# Engineering an antibody Fv against a DUF2642 protein

The target is a DUF2642 domain-containing protein from Alicyclobacillaceae.

Target sequence: MTFQSMLSSFIGRIVEVFVPGSLFEGTLTSVRTSAIQVTEPPIVYSQPVVVTIPTDNIEYVRVLL

Starting Fv, numbered sequentially along each chain: VH: QVQLVQSGAEVKKPGSSVKVSCKASGGPIGLLALSWVRQAPGQGLEWMGGIYLRYGVTNYAQKFQGRVTITADESTSTAYMELSSLRSEDTAVYYCARTRILLRVPDFWGQGTLVTVSS VL: DIVMTQSPDSLAVSLGERATINCKSSQSLYDSWIGREGLAWYQQKPGQPPKLLIYWASYRASGVPDRFSGSGSGTDFTLTISSLQAEDVAVYYCQQLLDTTYTFGQGTKVEIK

Co-folded model of the target and the binder:
């Protein structure tokens, strides 16, 4: 089972995505061959933010909800 | 393991300003979001404001709006809180705390900075 | 602003007995984006910064002993220490995480009876 296909089963779940030097937190909204998308929650007056994270940058993913 | 180190204690006169620094070090993940919380002697905790570093977005508690300014320098992993027009009631320990976006709670706290305002 | 009210203001409990601290909010803390209540509990000992115990009303933070548990929903929340230890003597705070005022309760001092 590939990393991509395993992650695809968690689309819609709340995740933490660890990359070198940083962390992205939000809903896993897309899993593609070379990248994933995480939708971050609205913090202040802004809309949710969609972040595209290249698969090669991912150290690991933690599924929370 | 991330550590938050704050600048040292200060004694200030009423009407002046104070700027407290908070530097993150010692871990692979730097500041994500940061909150400032104060505690007057013998009193409870009071949230003052915060900054979401990646986007440069700040929020301030209504009580401090207009007197507090929170900034950050991502290149040095340092955040600053400046409180102006100081009054004796502002005497407190000022804490910085790293806040996880999803959890919305501080997961690491600085050691605190005592600011004393006296004539 | 969301007002957070703790009860009691102070509590004396015998070693090994259960301590219960209540926190009430002026409005529901349910967060529809997360699907849970935005409520945290902290422990603070003299001269130390606060320590996170519970987040999202009922989730124990990493490294927090099992004797600490959180419960409640809507506007009424409880922190329970199932078997009080000597090191649990502290002031405990709740905090709402729903809106950007992030209000704390006034604190509850827990002592050994």
């Amino acid at each position: 089972m590939t990393f991509q296909s395993m992650l695809s089963s968690f689309i819609g779940r709340i995740v933490e995505v660890f990359v070198p030097g940083s962390l992205f937190e939000g809903t896993l909204t897309s899993v593609r061959t070379s990248a994933i998308q995480v939708t971050e929650p609205p913090i202040v007056y802004s809309q949710p933010v969609v972040v595209t994270i290249p698969t090669d940058n991912i150290e690991y993913v933690r599924v929370l909800l | 393991q991330v550590q938050l180190v704050q600048s040292g204690a200060e004694v200030k006169k009423p009407g002046s300003s104070v700027k407290v620094s908070c530097k993150a070090s010692g871990g692979p993940i730097g500041l994500l979001a940061l909150s400032w919380v104060r505690q007057a002697p013998g009193q409870g905790l009071e949230w003052m404001g915060g900054i979401y570093l990646r986007y440069g977005v700040t929020n301030y508690a209504q009580k401090f709006q207009g007197r507090v300014t929170i900034t950050a320098d991502e290149s040095t992993s340092t955040a600053y809180m400046e409180l102006s027009s100081l009054r004796s009631e502002d005497t407190a320990v000022y804490y910085c705390a790293r806040t996880r976006i999803l959890l919305r709670v501080p997961d690491f706290w600085g050691q605190g900075t005592l600011v004393t305002v006296s004539s | 602003d969301i007002v957070m009210t703790q009860s009691p203001d102070s509590l004396a409990v015998s070693l090994g007995e259960r301590a219960t601290i209540n926190c009430k909010s002026s409005q529901s803390l349910y967060d529809s984006w997360i699907g849970r209540e935005g409520l945290a509990w902290y422990q603070q000992k003299p001269g130390q910064p606060p320590k996170l115990l519970i987040y999202w009303a009922s989730y124990r933070a990493s490294g927090v002993p099992d004797r600490f548990s959180g419960s409640g929903s809507g506007t009424d929340f409880t922190l329970t220490i199932s078997s009080l230890q000597a090191e649990d003597v502290a002031v405990y705070y709740c905090q709402q995480l729903l809106d950007t005022t992030y209000t704390f309760g006034q604190g509850t001092k827990v002592e050994i009876k």

All structures and binding effects described here are computed, not measured.

## Mutant 1

Heavy-chain leucine 102 goes to tryptophan, heavy-chain leucine 103 to proline and light-chain arginine 36 to leucine. The starting Fv has no reliably modelled position on the target, so its contacts are unknown.

Predicted binding is weaker, with no dependable structure to explain why. The starting Fv remains the template, the best design so far.

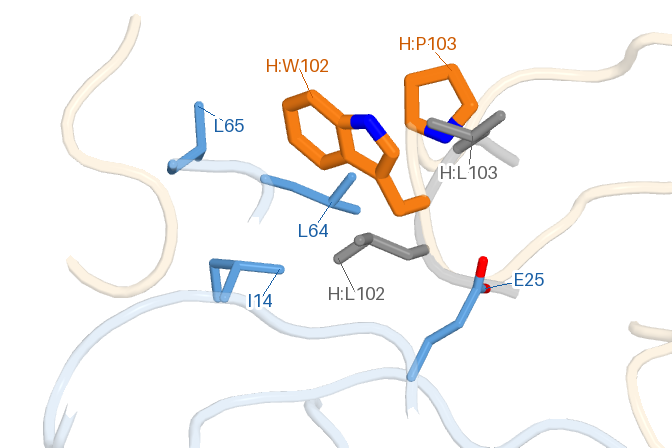
Heavy-chain leucine 102 to tryptophan and leucine 103 to proline (old gray, new orange), with target Ile14, Glu25, Leu64 and Leu65 (blue). These views use one predicted model apiece and draw its polar contacts as dashes; the text goes by what most predictions agree on, which may be fewer bonds.

## Mutant 2

The swaps are heavy-chain tyrosine 52 to aspartate, heavy-chain leucine 102 to phenylalanine and light-chain arginine 36 to histidine, again with unknown contacts. The calculation disfavors them, and placement stays uncertain.

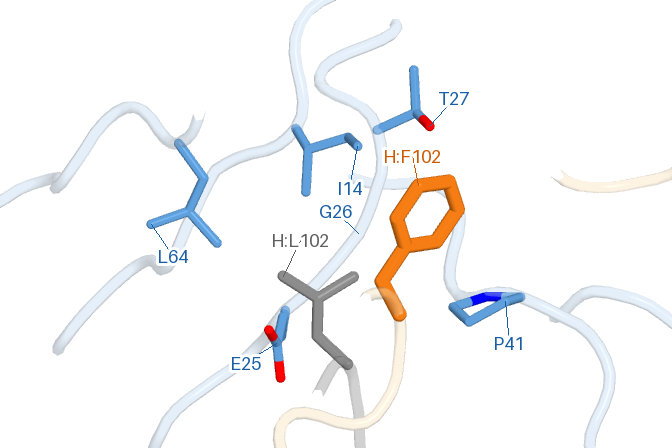
Heavy-chain leucine 102 to phenylalanine, with target Ile14, Glu25 and Pro41.

## Mutant 3

Heavy-chain arginine 54, its partners unknown, changes to tryptophan. Predicted affinity decreases, and no trustworthy structure emerges.

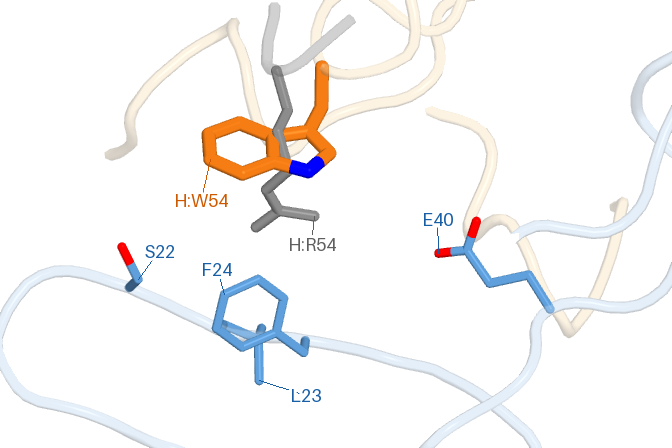
Heavy-chain arginine 54 to tryptophan, with target Phe24 and Glu40.

## Mutant 4

Heavy-chain tyrosine 55 goes to arginine, heavy-chain leucine 102 to isoleucine and light-chain leucine 97 to alanine, still without known contacts.

Predicted binding is stronger, and this becomes the template. The Fv now has a credible position. Heavy-chain Arg55 forms a salt bridge with target Glu40, hydrogen-bonds to Ser46 and the Pro41 and Gln47 backbones, and lies against Ile43 and Val49. Heavy-chain Ile102 meets target Ile14, Glu25 and Pro41, while light-chain Ala97 makes no lasting contact. Arginine plausibly suits an acid flanked by backbone carbonyls, though the three swaps are not separated here.

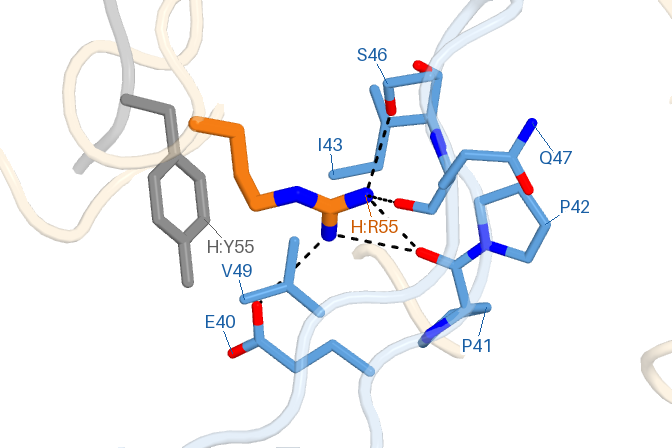
Heavy-chain tyrosine 55 to arginine, with target Glu40, Pro41, Ser46 and Gln47.

## Mutant 5

Heavy-chain valine 57 goes to alanine, arginine 100 to serine and isoleucine 101 to leucine. Val57 touches target Val44, and Arg100 forms salt bridges with target Glu16 and Glu25. Ile101 rests against target Glu25, Glu40, Pro41 and Ile43.

The mutant is a poorer predicted binder. It can no longer be placed reliably, perhaps because serine cannot balance the two acids.

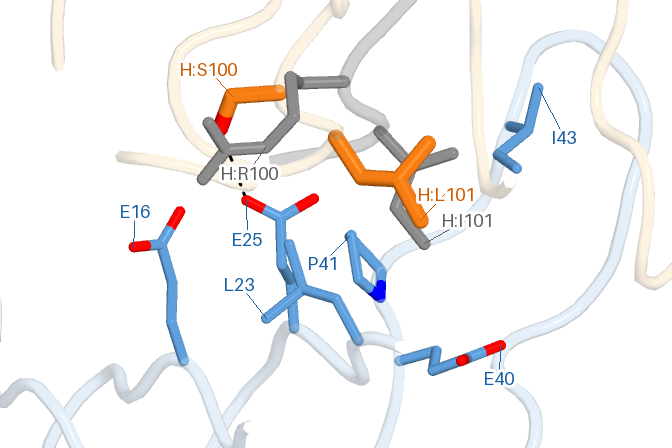
Heavy-chain arginine 100 to serine and isoleucine 101 to leucine, with target Glu16, Glu25 and Pro41.

## Mutant 6

Heavy-chain tyrosine 52, which contacts target Ile43, changes to phenylalanine.

The swap is computed to be favorable and joins the template. Phe52 keeps the contact, suggesting that this nonpolar neighbor needs the ring but not the hydroxyl.

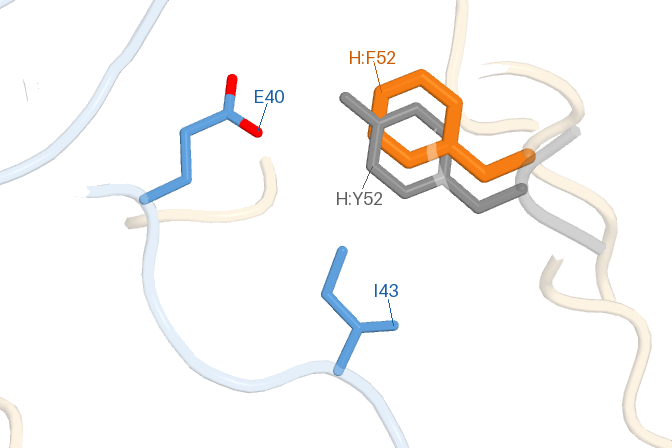
Heavy-chain tyrosine 52 to phenylalanine, with target Glu40 and Ile43.

## Mutant 7

Light-chain tryptophan 33, lying across target Glu40, Pro41 and Pro42, changes to tyrosine.

Predicted affinity decreases. Tyr33 keeps both prolines and hydrogen-bonds to target Thr27 and the Thr39 backbone, but loses Glu40. The new bonds apparently do not replace the broader ring.

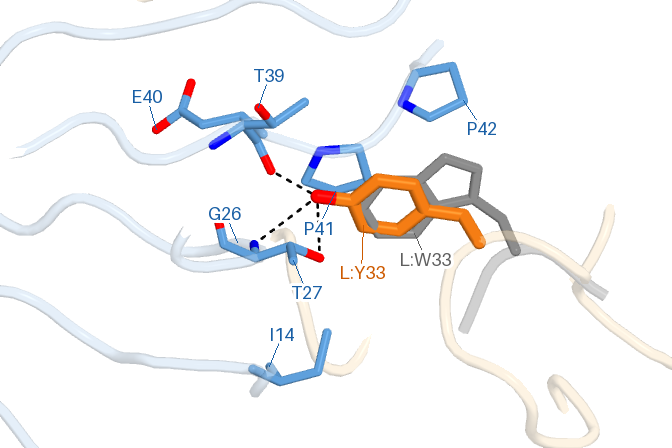
Light-chain tryptophan 33 to tyrosine, with target Thr27, Thr39, Pro41 and Pro42.

## Mutant 8

Light-chain tryptophan 33 to tyrosine is combined with heavy-chain leucine 31 to glycine and isoleucine 101 to leucine. Leu31 touches target Ser22; the other two share target Glu40 and Pro41.

The combination is computed to be unfavorable. Leu101 preserves its predecessor's contacts, Tyr33 bonds to the target Thr39 backbone, and Gly31 only grazes the target. Heavy-chain Arg55 loses its hydrogen bonds to target Pro41, Ser46 and Gln47, so some of the cost may be indirect.

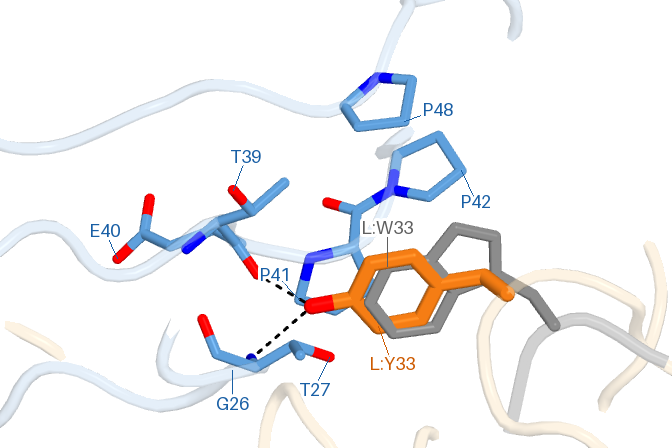
Light-chain tryptophan 33 to tyrosine, with target Thr39, Glu40, Pro41 and Pro42.

## Mutant 9

Light-chain isoleucine 34 goes to arginine, arginine 36 to lysine and framework tyrosine 55 to proline. Arg36 contacts target Leu65, while Ile34 and Tyr55 brush target Ile14 and Leu64, respectively.

Predicted binding is much weaker. Arg34 reaches target Pro41 and the Pro42 backbone, but Lys36 and Pro55 disengage, and light-chain Trp33 loses target Glu40. A framework proline might also distort the neighboring loop.

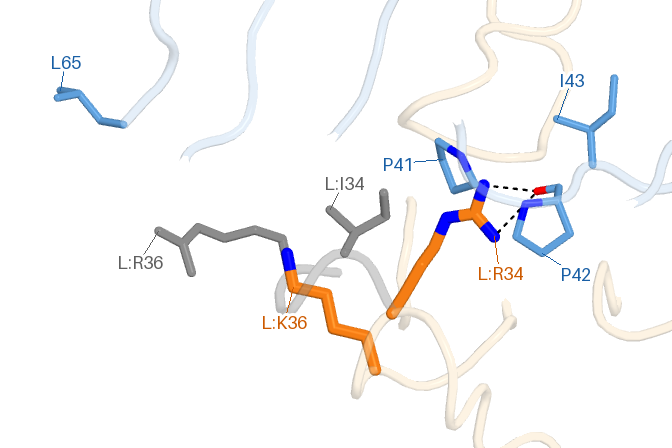
Light-chain isoleucine 34 to arginine and arginine 36 to lysine, with target Pro41, Pro42 and Leu65.

## Mutant 10

Light-chain isoleucine 34, which skims target Ile14, changes to tyrosine.

The calculation disfavors this swap. Tyr34 gains target Pro41, but the bulkier ring may unsettle other contacts: light-chain Trp33 loses target Glu40, and heavy-chain Val57 and Arg100 lose target Ile43 and Leu23, respectively.

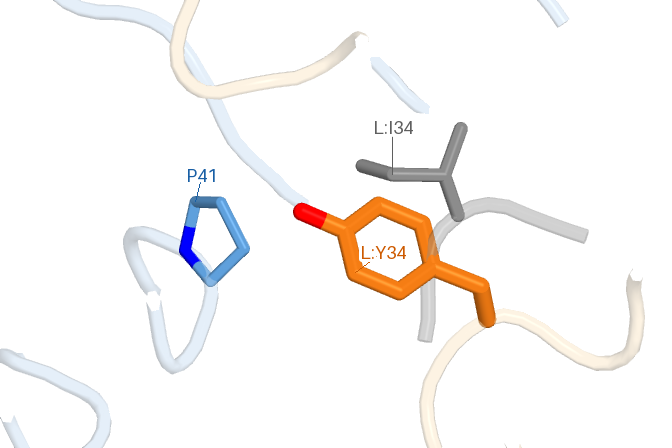
Light-chain isoleucine 34 to tyrosine, with target Pro41.

## Mutant 11

Light-chain tryptophan 33, covering target Glu40 through Pro42, changes to glutamine.

Predicted binding is weaker. Gln33 retains only target Pro42, probably because a flexible amide lacks the flat face that prolines favor.

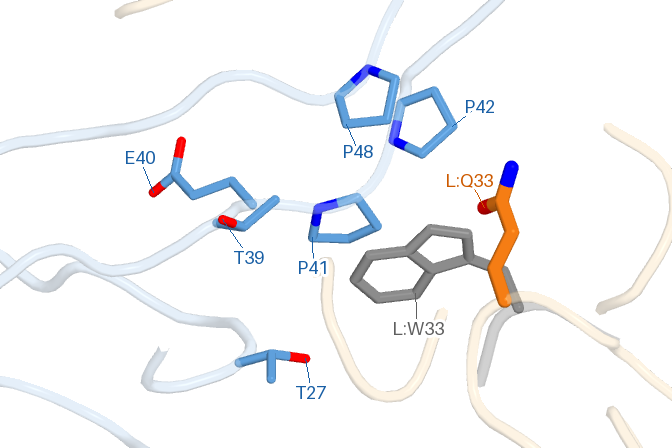
Light-chain tryptophan 33 to glutamine, with target Glu40, Pro41 and Pro42.

## Mutant 12

Heavy-chain arginine 55, engaging target Glu40 and the following loop, changes to alanine.

Predicted affinity decreases sharply, and the Fv's position becomes uncertain. This lone swap suggests that the arginine's charge and hydrogen bonds anchor the complex.

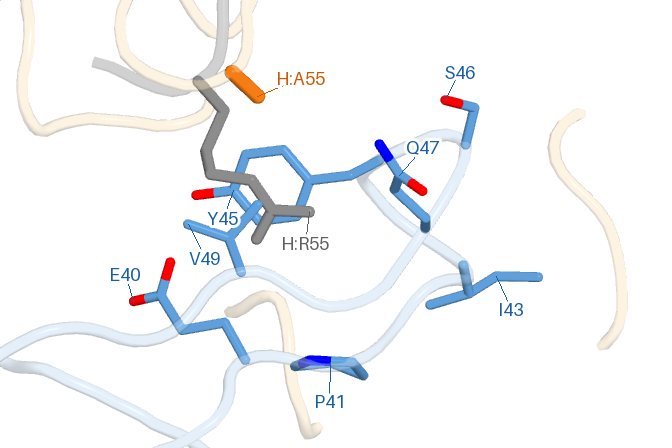
Heavy-chain arginine 55 to alanine, with target Glu40, Pro41, Ser46 and Gln47.

## Mutant 13

Light-chain tryptophan 33 and isoleucine 34 both go to tyrosine, and threonine 101 to proline. Only Trp33 has substantial contacts, with target Glu40 through Pro42.

Predicted binding is essentially unchanged, and the template stays. Tyr33 covers target Pro41 and Pro42, Tyr34 meets target Ile14 and Pro41, and Pro101 stays clear. Each tyrosine is disfavored alone, and the contacts do not clearly explain the compensation.

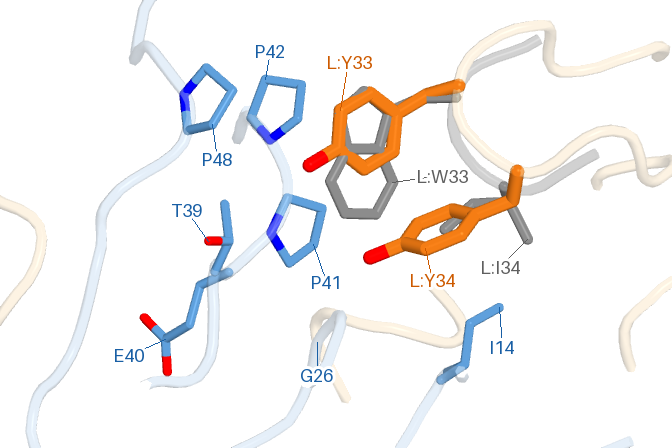
Light-chain tryptophan 33 and isoleucine 34 to tyrosine, with target Ile14, Pro41 and Pro42.

## Mutant 14

Heavy-chain glycine 26 goes to leucine, glycine 27 to valine and isoleucine 101 to valine. The glycines graze target Gly21, while Ile101 adds a backbone hydrogen bond with target Glu25 to its packing.

This is a poorer predicted binder. Leu26 and Val27 make no stable contact, and Val101 keeps only target Pro41. Valine may underfill the site, although replacing glycines could also strain their loop.

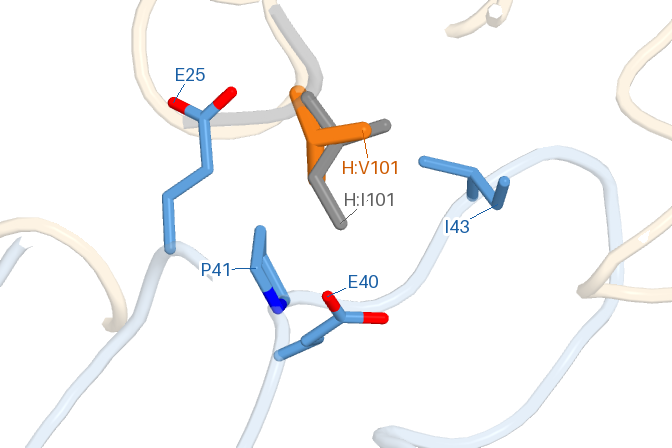
Heavy-chain isoleucine 101 to valine, with target Glu25, Glu40, Pro41 and Ile43.

## Mutant 15

Heavy-chain leucine 31, resting against target Ser22, changes to serine.

Predicted affinity increases, and the template takes the swap. Ser31 hydrogen-bonds to target Ser22, whose hydroxyl likely prefers a polar partner.

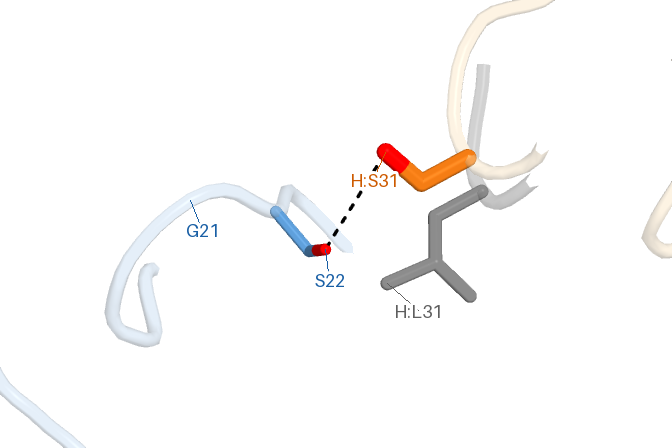
Heavy-chain leucine 31 to serine, with target Gly21 and Ser22.

## Mutant 16

Heavy-chain valine 57 to alanine, arginine 100 to serine and isoleucine 101 to leucine recur on the current template. Val57 touches target Ile43 and Val44; the others sit as before.

Predicted binding is much weaker. Ala57 shifts to target Tyr45, Leu101 loses target Glu40, and Ser100 offers only a hydrogen bond to target Glu25. Losing Arg100's salt bridges is a likely cost, even though heavy-chain Arg98 now pairs with Glu25.

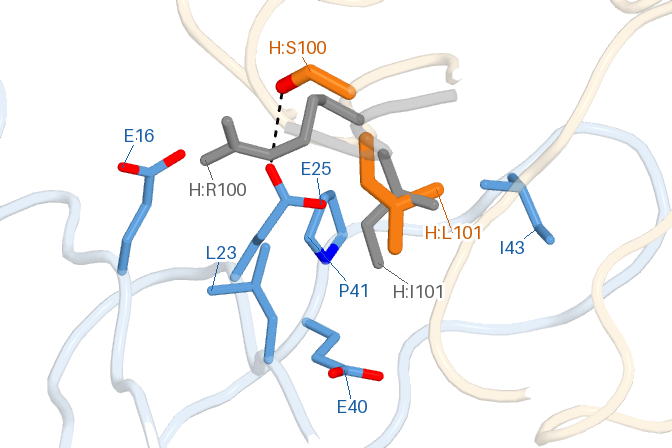
Heavy-chain arginine 100 to serine and isoleucine 101 to leucine, with target Glu16, Glu25 and Glu40.

## Mutant 17

Heavy-chain valine 57, against target Ile43 and Val44, changes to isoleucine.

The swap is computed to be unfavorable. Ile57 loses Val44, and heavy-chain Ile102 loses its backbone bond to target Glu25, hinting that the extra carbon shifts the fit.

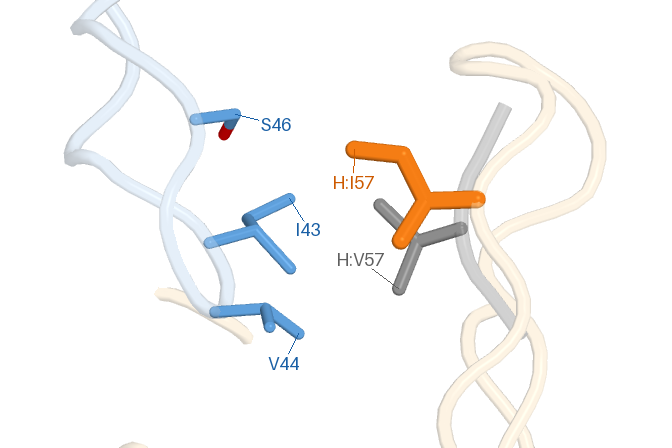
Heavy-chain valine 57 to isoleucine, with target Ile43 and Val44.

## Mutant 18

Heavy-chain glycine 56 goes to aspartate, and light-chain tyrosines 30 and 102 to phenylalanine. None consistently touches the target.

The calculation favors the mutant, which becomes the template. Asp56 brushes target Tyr45, and neither phenylalanine makes steady contact. A new bond from the heavy-chain Thr58 backbone to Tyr45 suggests an indirect benefit, attributable to no single swap.

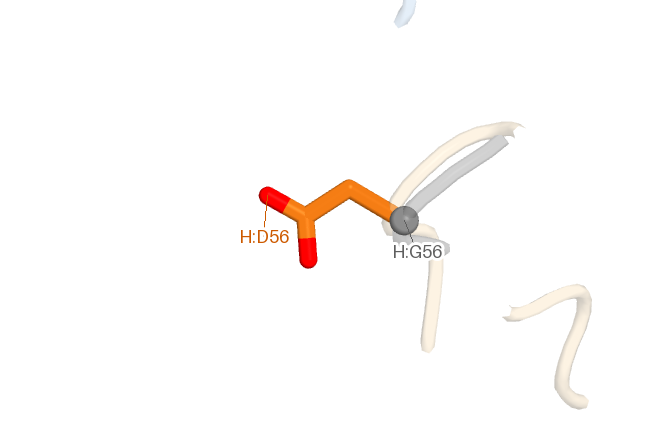
Heavy-chain glycine 56 to aspartate, with no target residue near enough to draw.

## What the target wants

Mutant 18 is the best design and a far better predicted binder than the start, with a moderately confident modelled interface. It carries heavy-chain Ser31, Phe52, Arg55, Asp56 and Ile102, and light-chain Phe30, Ala97 and Phe102.

Final Fv: VH: QVQLVQSGAEVKKPGSSVKVSCKASGGPIGSLALSWVRQAPGQGLEWMGGIFLRRDVTNYAQKFQGRVTITADESTSTAYMELSSLRSEDTAVYYCARTRIILRVPDFWGQGTLVTVSS VL: DIVMTQSPDSLAVSLGERATINCKSSQSLFDSWIGREGLAWYQQKPGQPPKLLIYWASYRASGVPDRFSGSGSGTDFTLTISSLQAEDVAVYYCQQALDTTFTFGQGTKVEIK

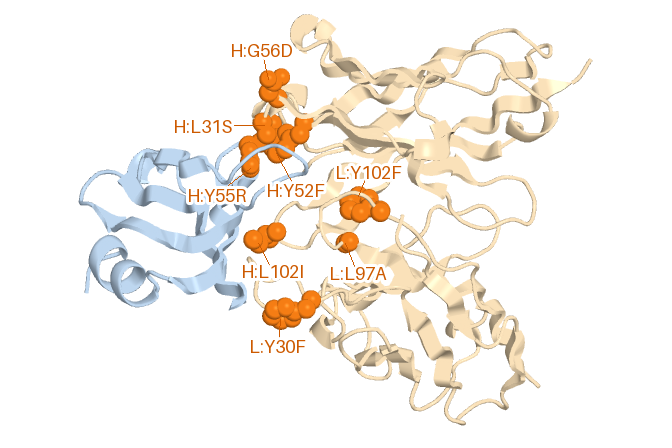
The final complex, target pale blue and binder pale orange, with changed side chains as orange spheres.

The predictions favor arginines facing the target's acids: heavy-chain Arg54 and Arg55 at Glu40, and Arg100 at Glu16 and Glu25. Along target Pro41 to Val44, they favor closely fitted nonpolar side chains, namely heavy-chain Phe52, Val57, Ile101 and Ile102 and the broad ring of light-chain Trp33. Target Ser22 suits a small hydrogen-bonding partner at heavy-chain position 31.

They disfavor removing those arginines, enlarging heavy-chain Val57, or either shrinking light-chain Trp33 or enlarging Ile34 on its own. A new contact can come at the expense of existing ones, so each swap needs judging across the whole interface.